# Replacements in a minibinder against a YbjN domain-containing protein

The target is a YbjN domain-containing protein from Galactobacter.

Target sequence: MDPRQNEELDALLKDRLHEAFDSQIPNFGGYNLVYASGDSGAGGSFVLGFRAQPLELIVAPVDPRTHTALEPATSIDLTNVSHLAQLREAGYEFGLSTGRVFRFDVAPTPTLYLHKDGQKVQVQLRQENDCRELHAFLEGFMDHLDSIVEAAAAADSAQ

Starting binder: MSEIIKLKKNTRIYLRILNDDGKPPFIRLRAKEDDDEIEITNPDKLSPKQREILRRLLKEIEEQ

Computed backbone of the complex, before any changes:
Amino acid sequence: MDPRQNEELDALLKDRLHEAFDSQIPNFGGYNLVYASGDSGAGGSFVLGFRAQPLELIVAPVDPRTHTALEPATSIDLTNVSHLAQLREAGYEFGLSTGRVFRFDVAPTPTLYLHKDGQKVQVQLRQENDCRELHAFLEGFMDHLDSIVEAAAAADSAQ
Amino acid sequence: MSEIIKLKKNTRIYLRILNDDGKPPFIRLRAKEDDDEIEITNPDKLSPKQREILRRLLKEIEEQ
Repeated sequence: MDPRQNEELDALLKDRLHEAFDSQIPNFGGYNLVYASGDSGAGGSFVLGFRAQPLELIVAPVDPRTHTALEPATSIDLTNVSHLAQLREAGYEFGLSTGRVFRFDVAPTPTLYLHKDGQKVQVQLRQENDCRELHAFLEGFMDHLDSIVEAAAAADSAQ
Repeated sequence: MSEIIKLKKNTRIYLRILNDDGKPPFIRLRAKEDDDEIEITNPDKLSPKQREILRRLLKEIEEQ
């Protein structure tokens, strides 16, 4: 695929992913959006919406063929997270108080596919900046968790 | 009791603990800035379910 065609398809794909998120969550709250994929062999496709104030991560499952909303979106914050693991540089797992588990990787230029005219067309999604911002957001999320852990430790020492 | 476990550079794990005073603190595992080792604090406070989760996560991290 030539670079101009990829640029046009990248923009089209981004529009579809943003519409999928917006169909679940009115984006008047100023969420930054990024695409994420699940584990190889068992994973799904997701649009992640994130914001620092209030601190929140939205996980919106999308159909990997149509890039439309697949399931209701889930909001994650400090009140409902039961575990958070960074499994590798770009891979994360969130467990919720409900028992639900989300696992995903976030890449700066993931390969996605569009089905067009009965053909499967490969597209490189350009999200380097959004990917960097997501990792910074997750660092902030973990900094909040660190503060909670440290405050609890300080309270125990005072007794 | 404390255990020392070697973790990869960008590995961090937090598990929420519910305790008697209704506070939901977290147990934290993360690599120290200067080395590849990390200490697990308060492992005896994890529920059996949380210990299974931790065991699975550590295994997956080791298998990468």

All structures, and all verdicts on whether binding rises, falls or holds, are computed rather than measured.

## Step 1: arginine 30 to methionine, glutamate 60 to aspartate

Q: If built, would this variant outbind the starting binder, our baseline?

A: Probably not; it is predicted to fall far short. The binder's Arg30 and Glu60 form salt bridges with target Asp146 and Arg103. Methionine is uncharged and aspartate has less reach, but the variant cannot be placed reliably, leaving the cause uncertain.

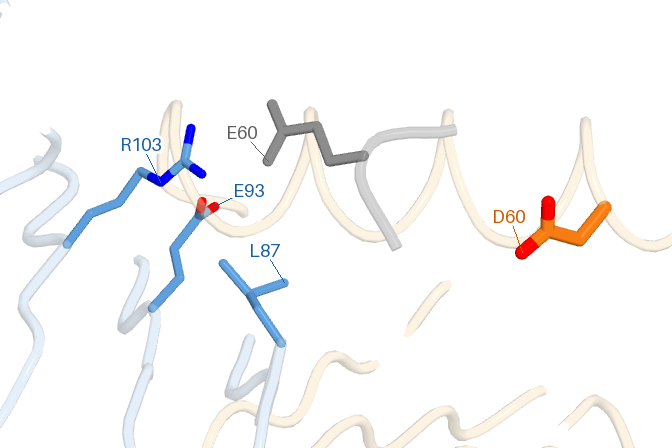
Glutamate 60 to aspartate, overlaid on the earlier pose near target Leu87, Glu93 and Arg103, with the old side chain gray, the new orange and the target blue. Dashes in these pictures mark polar contacts in a single prediction; the description keeps to bonds found in a majority of the models.

## Step 2: asparagine 10 to glycine, leucine 15 to valine

Q: Would the binder bind better or worse after these replacements?

A: Worse, by prediction. Glycine gives up faint contacts with target Gln86, Arg88 and Glu89. Leucine rests against target His83, which the shorter valine only grazes. Neither replacement can be singled out.

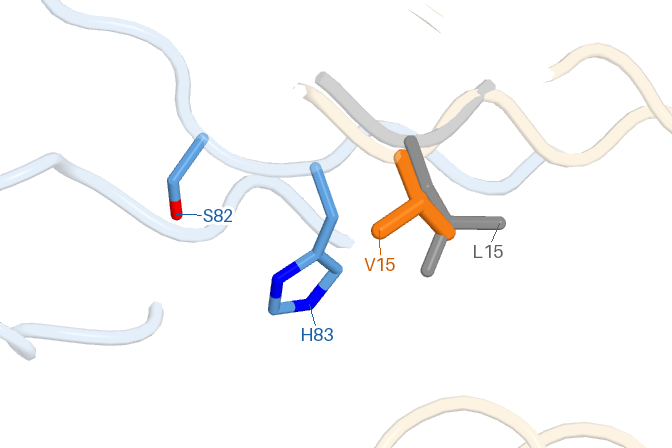
Leucine 15 to valine, beside target Ser82 and His83.

## Step 3: arginine 16 to lysine, phenylalanine 26 to leucine

Q: Is the predicted effect on affinity enhancing, neutral or detrimental?

A: Detrimental. The binder's Arg16 hydrogen-bonds to the target backbone at Leu78 and Val81; lysine keeps only the first. Leucine, in place of phenylalanine, retains target Leu145 but trades Val81 for Val149. Both thus lose hold of Val81, which may explain the decline.

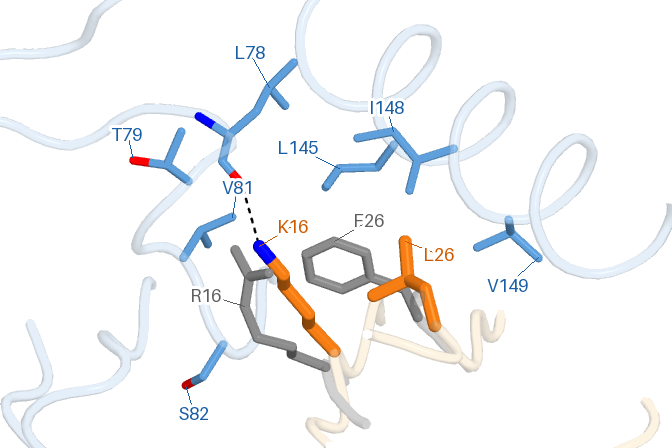
Arginine 16 to lysine and phenylalanine 26 to leucine, near target Leu78, Val81 and Leu145.

## Step 4: aspartate 21 to lysine

Q: Is modelled binding preserved, improved or reduced?

A: Improved, and this variant becomes the baseline. Neither side chain at this binder loop position touches the target consistently, so contacts do not explain the gain. A positive charge may simply suit an acidic target better.

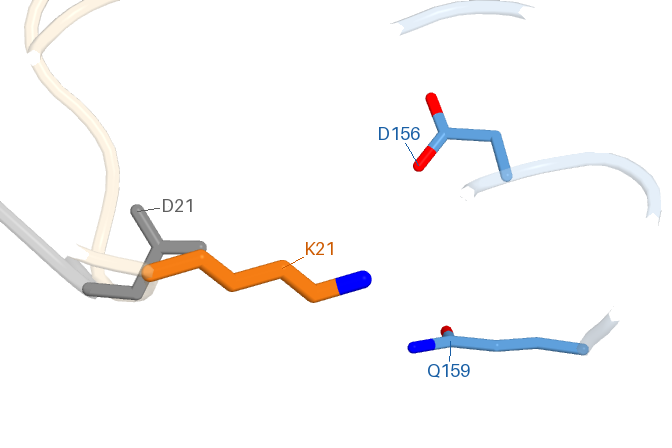
Aspartate 21 to lysine, with target Asp156 and Gln159.

## Step 5: asparagine 10 to serine, arginine 16 to lysine

Q: Is this pair expected to help or hurt binding?

A: It hurts. Serine retains only a light touch on target Gln86. Lysine makes one hydrogen bond to the target backbone, at Thr79, where arginine reaches both Leu78 and Val81. Arginine's branched tip may fit this loop better, though lysine is not tested alone.

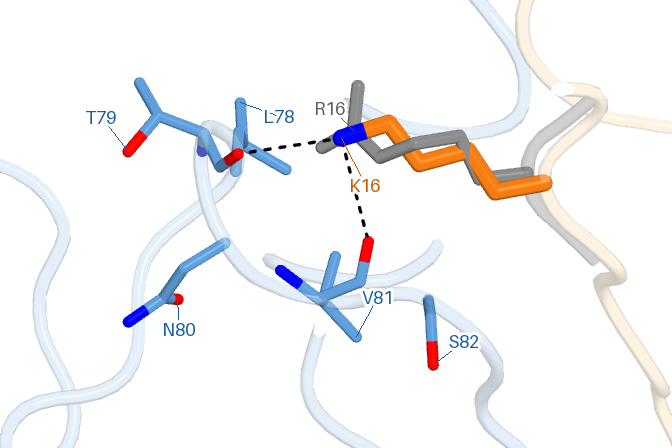
Arginine 16 to lysine, beside target Leu78 through Ser82.

## Step 6: arginine 56 to isoleucine, isoleucine 61 to valine

Q: After these replacements, how well is the binder predicted to bind?

A: Far less well than before. On the binder's helix, Arg56 pairs with target Glu93 and Ile61 lies against target Leu87. One replacement removes a charge and the other trims a hydrophobic side chain, but no dependable pose emerges to show which matters.

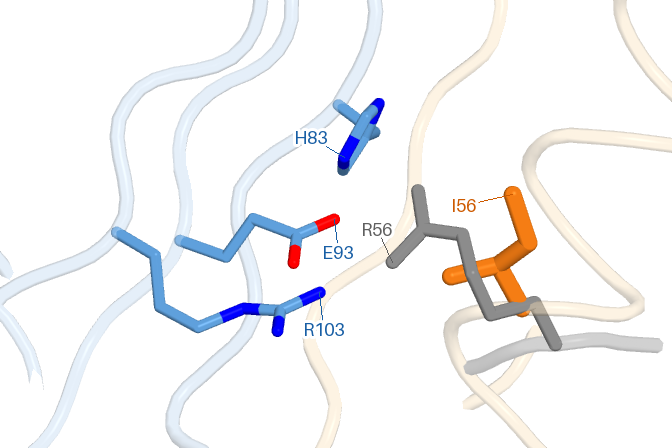
Arginine 56 to isoleucine, near target His83, Glu93 and Arg103.

## Step 7: isoleucine 61 to threonine, glutamine 64 to histidine

Q: Would this variant be expected to outbind the baseline?

A: Probably not; it would fall short. Threonine, smaller and more polar than isoleucine, hardly reaches target Leu87. Histidine loses glutamine's hydrogen bond to that residue's backbone and its contact with target Arg88. Either change could loosen this end of the binder.

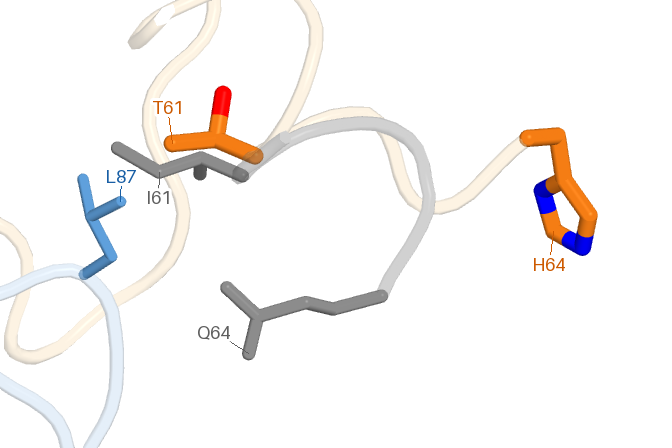
Isoleucine 61 to threonine and glutamine 64 to histidine near target Leu87, with the old binder overlaid on the new pose.

## Step 8: proline 25 to asparagine, isoleucine 53 to valine

Q: Does predicted binding get better or worse?

A: Better, and both replacements join the baseline. Proline only brushes target Ile148 and Ala152, whereas asparagine settles against Ala152. Valine keeps isoleucine's contact with target His83. The closer fit at Ala152 may help, but the credit cannot be divided.

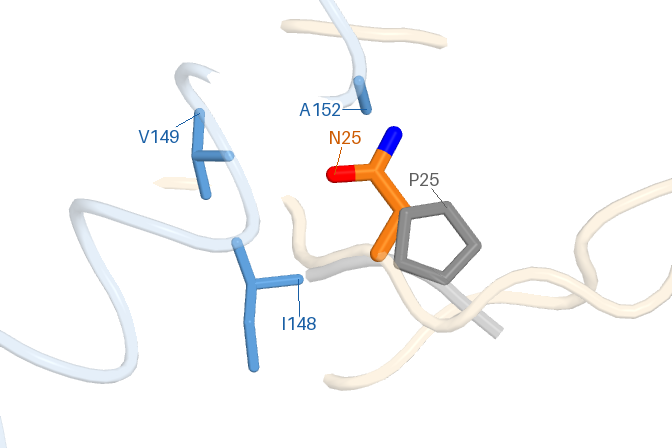
Proline 25 to asparagine, near target Ile148, Val149 and Ala152.

## Step 9: leucine 15 to valine

Q: Is the computed effect on affinity enhancing, neutral or detrimental?

A: Neutral, so the baseline stays. Leucine's packing against target His83 again dwindles to a graze of Ser82 and His83. That contact seems dispensable in this baseline, which cautions against blaming valine alone for step 2.

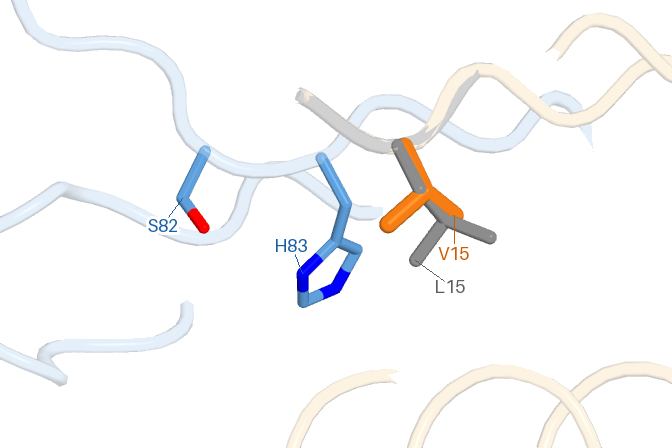
Leucine 15 to valine, next to target Ser82 and His83.

## Step 10: isoleucine 13 to glutamate, arginine 30 to glutamate

Q: Is predicted binding preserved, improved or reduced?

A: Greatly reduced, with no trustworthy pose. In the baseline, the binder's Ile13 lightly touches target Leu84 and Ala85, and its Arg30 now only skims target Asp146. Putting acids beside a nonpolar patch and another acid is plausibly unfavorable.

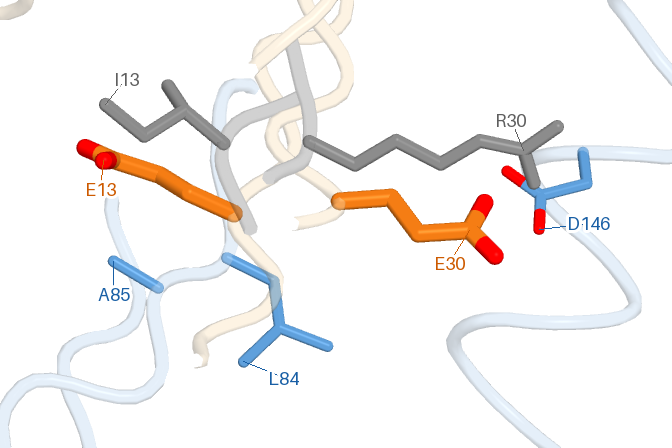
Isoleucine 13 to glutamate and arginine 30 to glutamate, near target Leu84, Ala85 and Asp146.

## Step 11: asparagine 25 to proline, phenylalanine 26 to tyrosine

Q: Does this pair help or hurt modelled binding?

A: It hurts badly. Restoring proline forfeits the contact with target Ala152. Phenylalanine nestles among target Val81, Leu145 and Ile148, while tyrosine meets only Ile148 and Val149. Its hydroxyl may suit that greasy site poorly, though the proline reversal could also contribute.

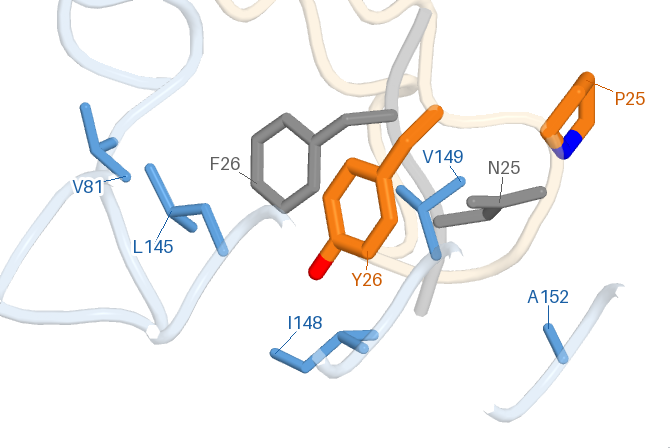
Asparagine 25 to proline and phenylalanine 26 to tyrosine, near target Val81, Leu145, Ile148 and Ala152.

## Step 12: phenylalanine 26 to valine

Q: How well is the binder expected to bind now?

A: Probably less well than before. Valine touches target Ile148 and Val149 but misses Val81 and Leu145. The binder's Thr11 and Gln64 also lose contacts with target Leu87 and Arg88, respectively. All three substitutes for phenylalanine lose Val81, suggesting that its plain ring spans this site best.

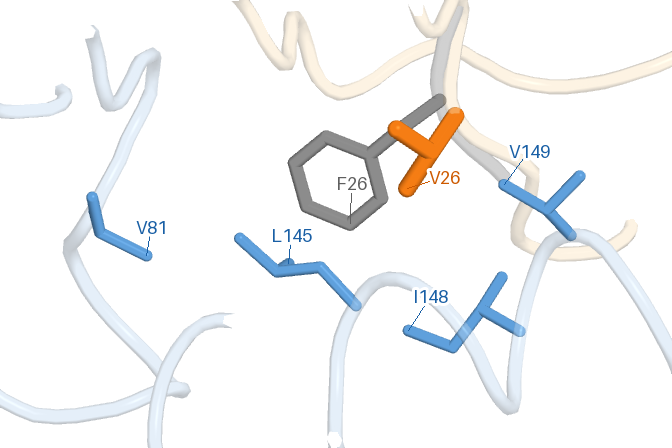
Phenylalanine 26 to valine, among target Val81, Leu145, Ile148 and Val149.

## Step 13: isoleucine 5 to valine, asparagine 10 to glycine

Q: If made, would this variant beat the baseline at binding?

A: Most likely yes, by prediction, and both replacements are kept. Binder position 5 has no lasting target contact either way, and glycine reduces asparagine's faint contacts to just target Gln86. Elsewhere, the binder's Gln50 gains a hydrogen bond to the backbone of target Ser82, which may help. Since glycine also appears in step 2, its effect may depend on context.

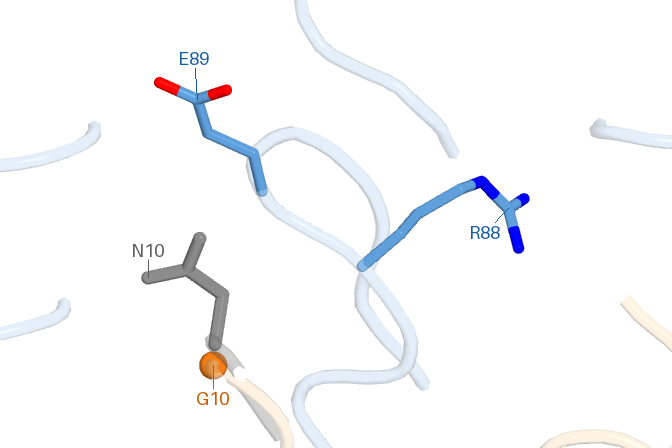
Asparagine 10 to glycine, near target Arg88 and Glu89.

## Step 14: arginine 28 to lysine, glutamate 60 to isoleucine

Q: Would modelled binding be better or worse?

A: Neither; it should be similar, and the baseline stands. Lysine keeps arginine's salt bridge with target Asp146 but loses Glu150 and Val149. Isoleucine gives up glutamate's bridge with target Arg103, yet also ends a like-charge encounter with target Glu93. These effects may offset each other.

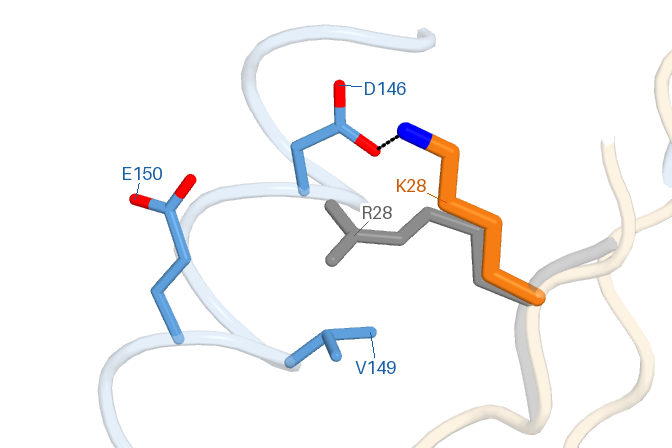
Arginine 28 to lysine, facing target Asp146, Val149 and Glu150.

## Step 15: asparagine 25 to lysine, arginine 28 to glutamate

Q: Would you class the predicted effect as enhancing, neutral or detrimental?

A: Strongly detrimental. Lysine still rests on target Ala152, but glutamate swaps arginine's salt bridges with target Asp146 and Glu150 for a like charge beside Asp146. Hydrogen bonds from the binder's Arg12 side chain and Gln50 also vanish. Repulsion is the likeliest cause, although it is not isolated.

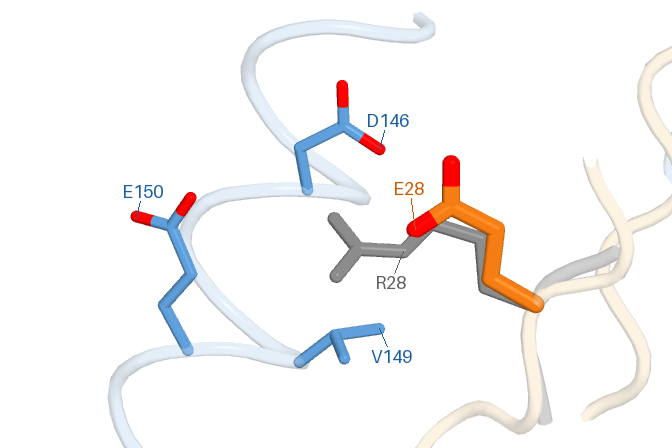
Asparagine 25 to lysine is not shown; the view is of arginine 28 to glutamate, facing target Asp146, Val149 and Glu150.

## Step 16: aspartate 36 to glutamine, threonine 41 to lysine

Q: Is computed binding preserved, improved or reduced?

A: Preserved, and neither replacement is adopted. Both binder positions lack regular target contacts before and after, while target Leu87 merely exchanges the binder's Thr11 for its Leu57. Making the binder more positive is evidently not enough everywhere.

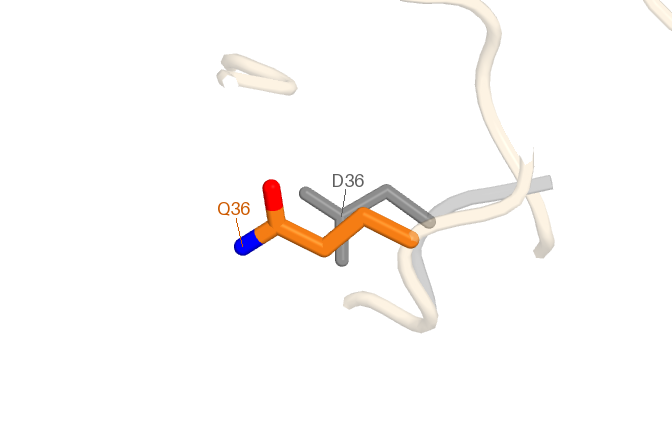
Aspartate 36 to glutamine, with no target residue close enough to draw.

## Step 17: isoleucine 13 to phenylalanine

Q: Is this replacement predicted to help or hurt binding?

A: It hurts greatly. Phenylalanine presses on target Ala85, which isoleucine only brushes, and the binder's Arg12 gains a salt bridge with target Asp146. However, the binder's Thr11, Arg12 and Leu57 lose interactions with target Leu87, Gln86 and Ala85, respectively. The bulky ring may displace its neighbors.

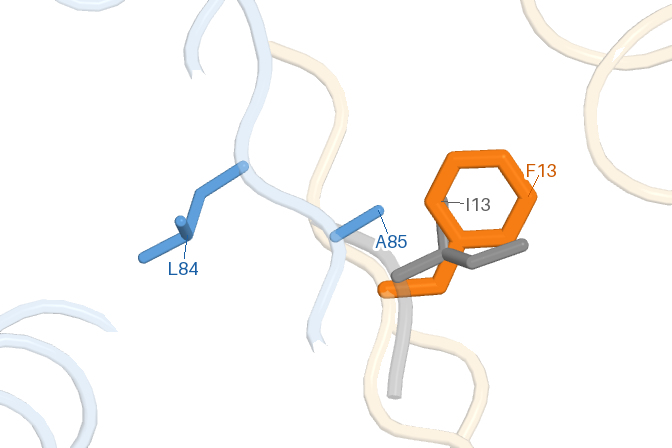
Isoleucine 13 to phenylalanine, beside target Leu84 and Ala85.

## Step 18: arginine 12 to lysine

Q: After this replacement, how does predicted binding compare?

A: About the same, so arginine stays. Lysine keeps the backbone pairing with target Gln86, the salt bridge with Glu139 and the packing against Met142. It loses the side-chain hydrogen bond to Gln86, and contacts around target Leu87 reshuffle. A long, positive side chain appears sufficient.

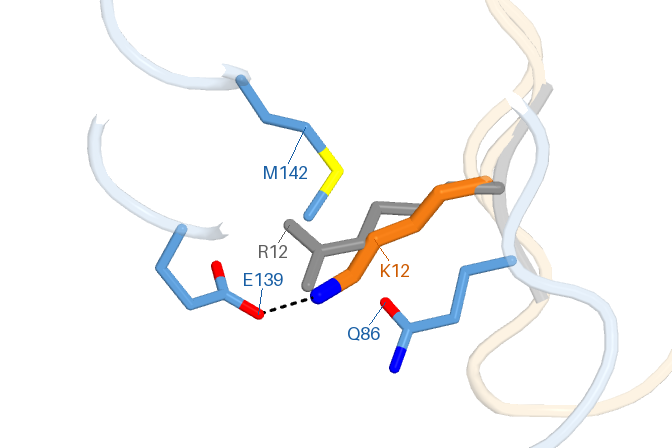
Arginine 12 to lysine, with target Gln86, Glu139 and Met142.

## Step 19: glycine 10 to valine, leucine 15 to threonine

Q: Would this variant be predicted to outbind the baseline?

A: Probably not; it would fall far short. Valine adds only a faint touch on target Arg88, and threonine weakens the contact with target His83. The binder's Thr11 and Gln50 lose their holds on target Leu87 and Ser82. Step 9 tolerates similar loosening at His83, so threonine's polarity or valine's bulk may matter more.

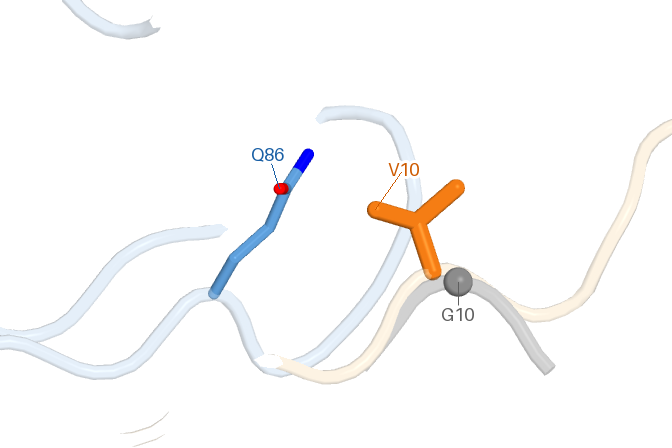
Glycine 10 to valine, near target Gln86.

## What this target wants from a binder

The best design comes from step 13 and is predicted to bind far better than the start, with a confidently modelled interface. It carries isoleucine 5 to valine, asparagine 10 to glycine, aspartate 21 to lysine, proline 25 to asparagine and isoleucine 53 to valine.

Final binder: MSEIVKLKKGTRIYLRILNDKGKPNFIRLRAKEDDDEIEITNPDKLSPKQREVLRRLLKEIEEQ

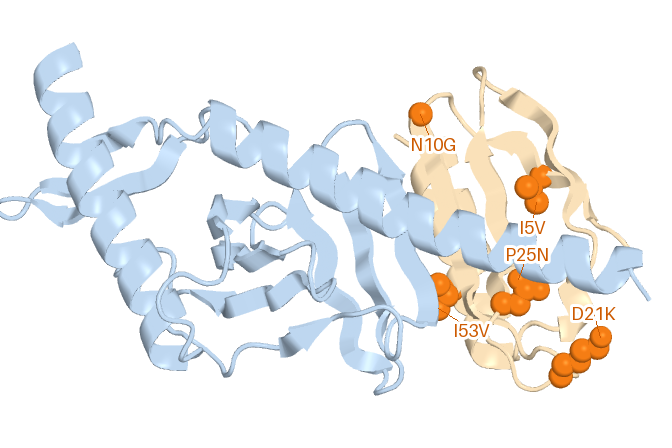
The final complex, with the target pale blue, the binder pale orange and side chains that differ from the start as orange spheres.

The predictions favor a binder strand whose Arg12, Tyr14 and Arg16 pair backbone to backbone with target Gln86, Leu84 and Ser82. Position 12 accepts arginine or lysine, while 16 appears to prefer arginine. Tyr14, never varied, lies against target Met142 and Leu145 and hydrogen-bonds to Asp146.

They also favor the binder's Phe26 against target Val81, Leu145 and Ile148, and a positive residue at 28 facing target Asp146. With less certainty, they support keeping the binder's Arg30, its Arg56 opposite target Glu93, its Ile61 against target Leu87, and its Lys21 despite the lack of direct contact.

The changes to avoid in the binder, by these predictions, are a smaller side chain at 26 or a bulky ring at 13. Evidence from paired replacements also argues against tyrosine at 26 and acids at 13, 28 or 30.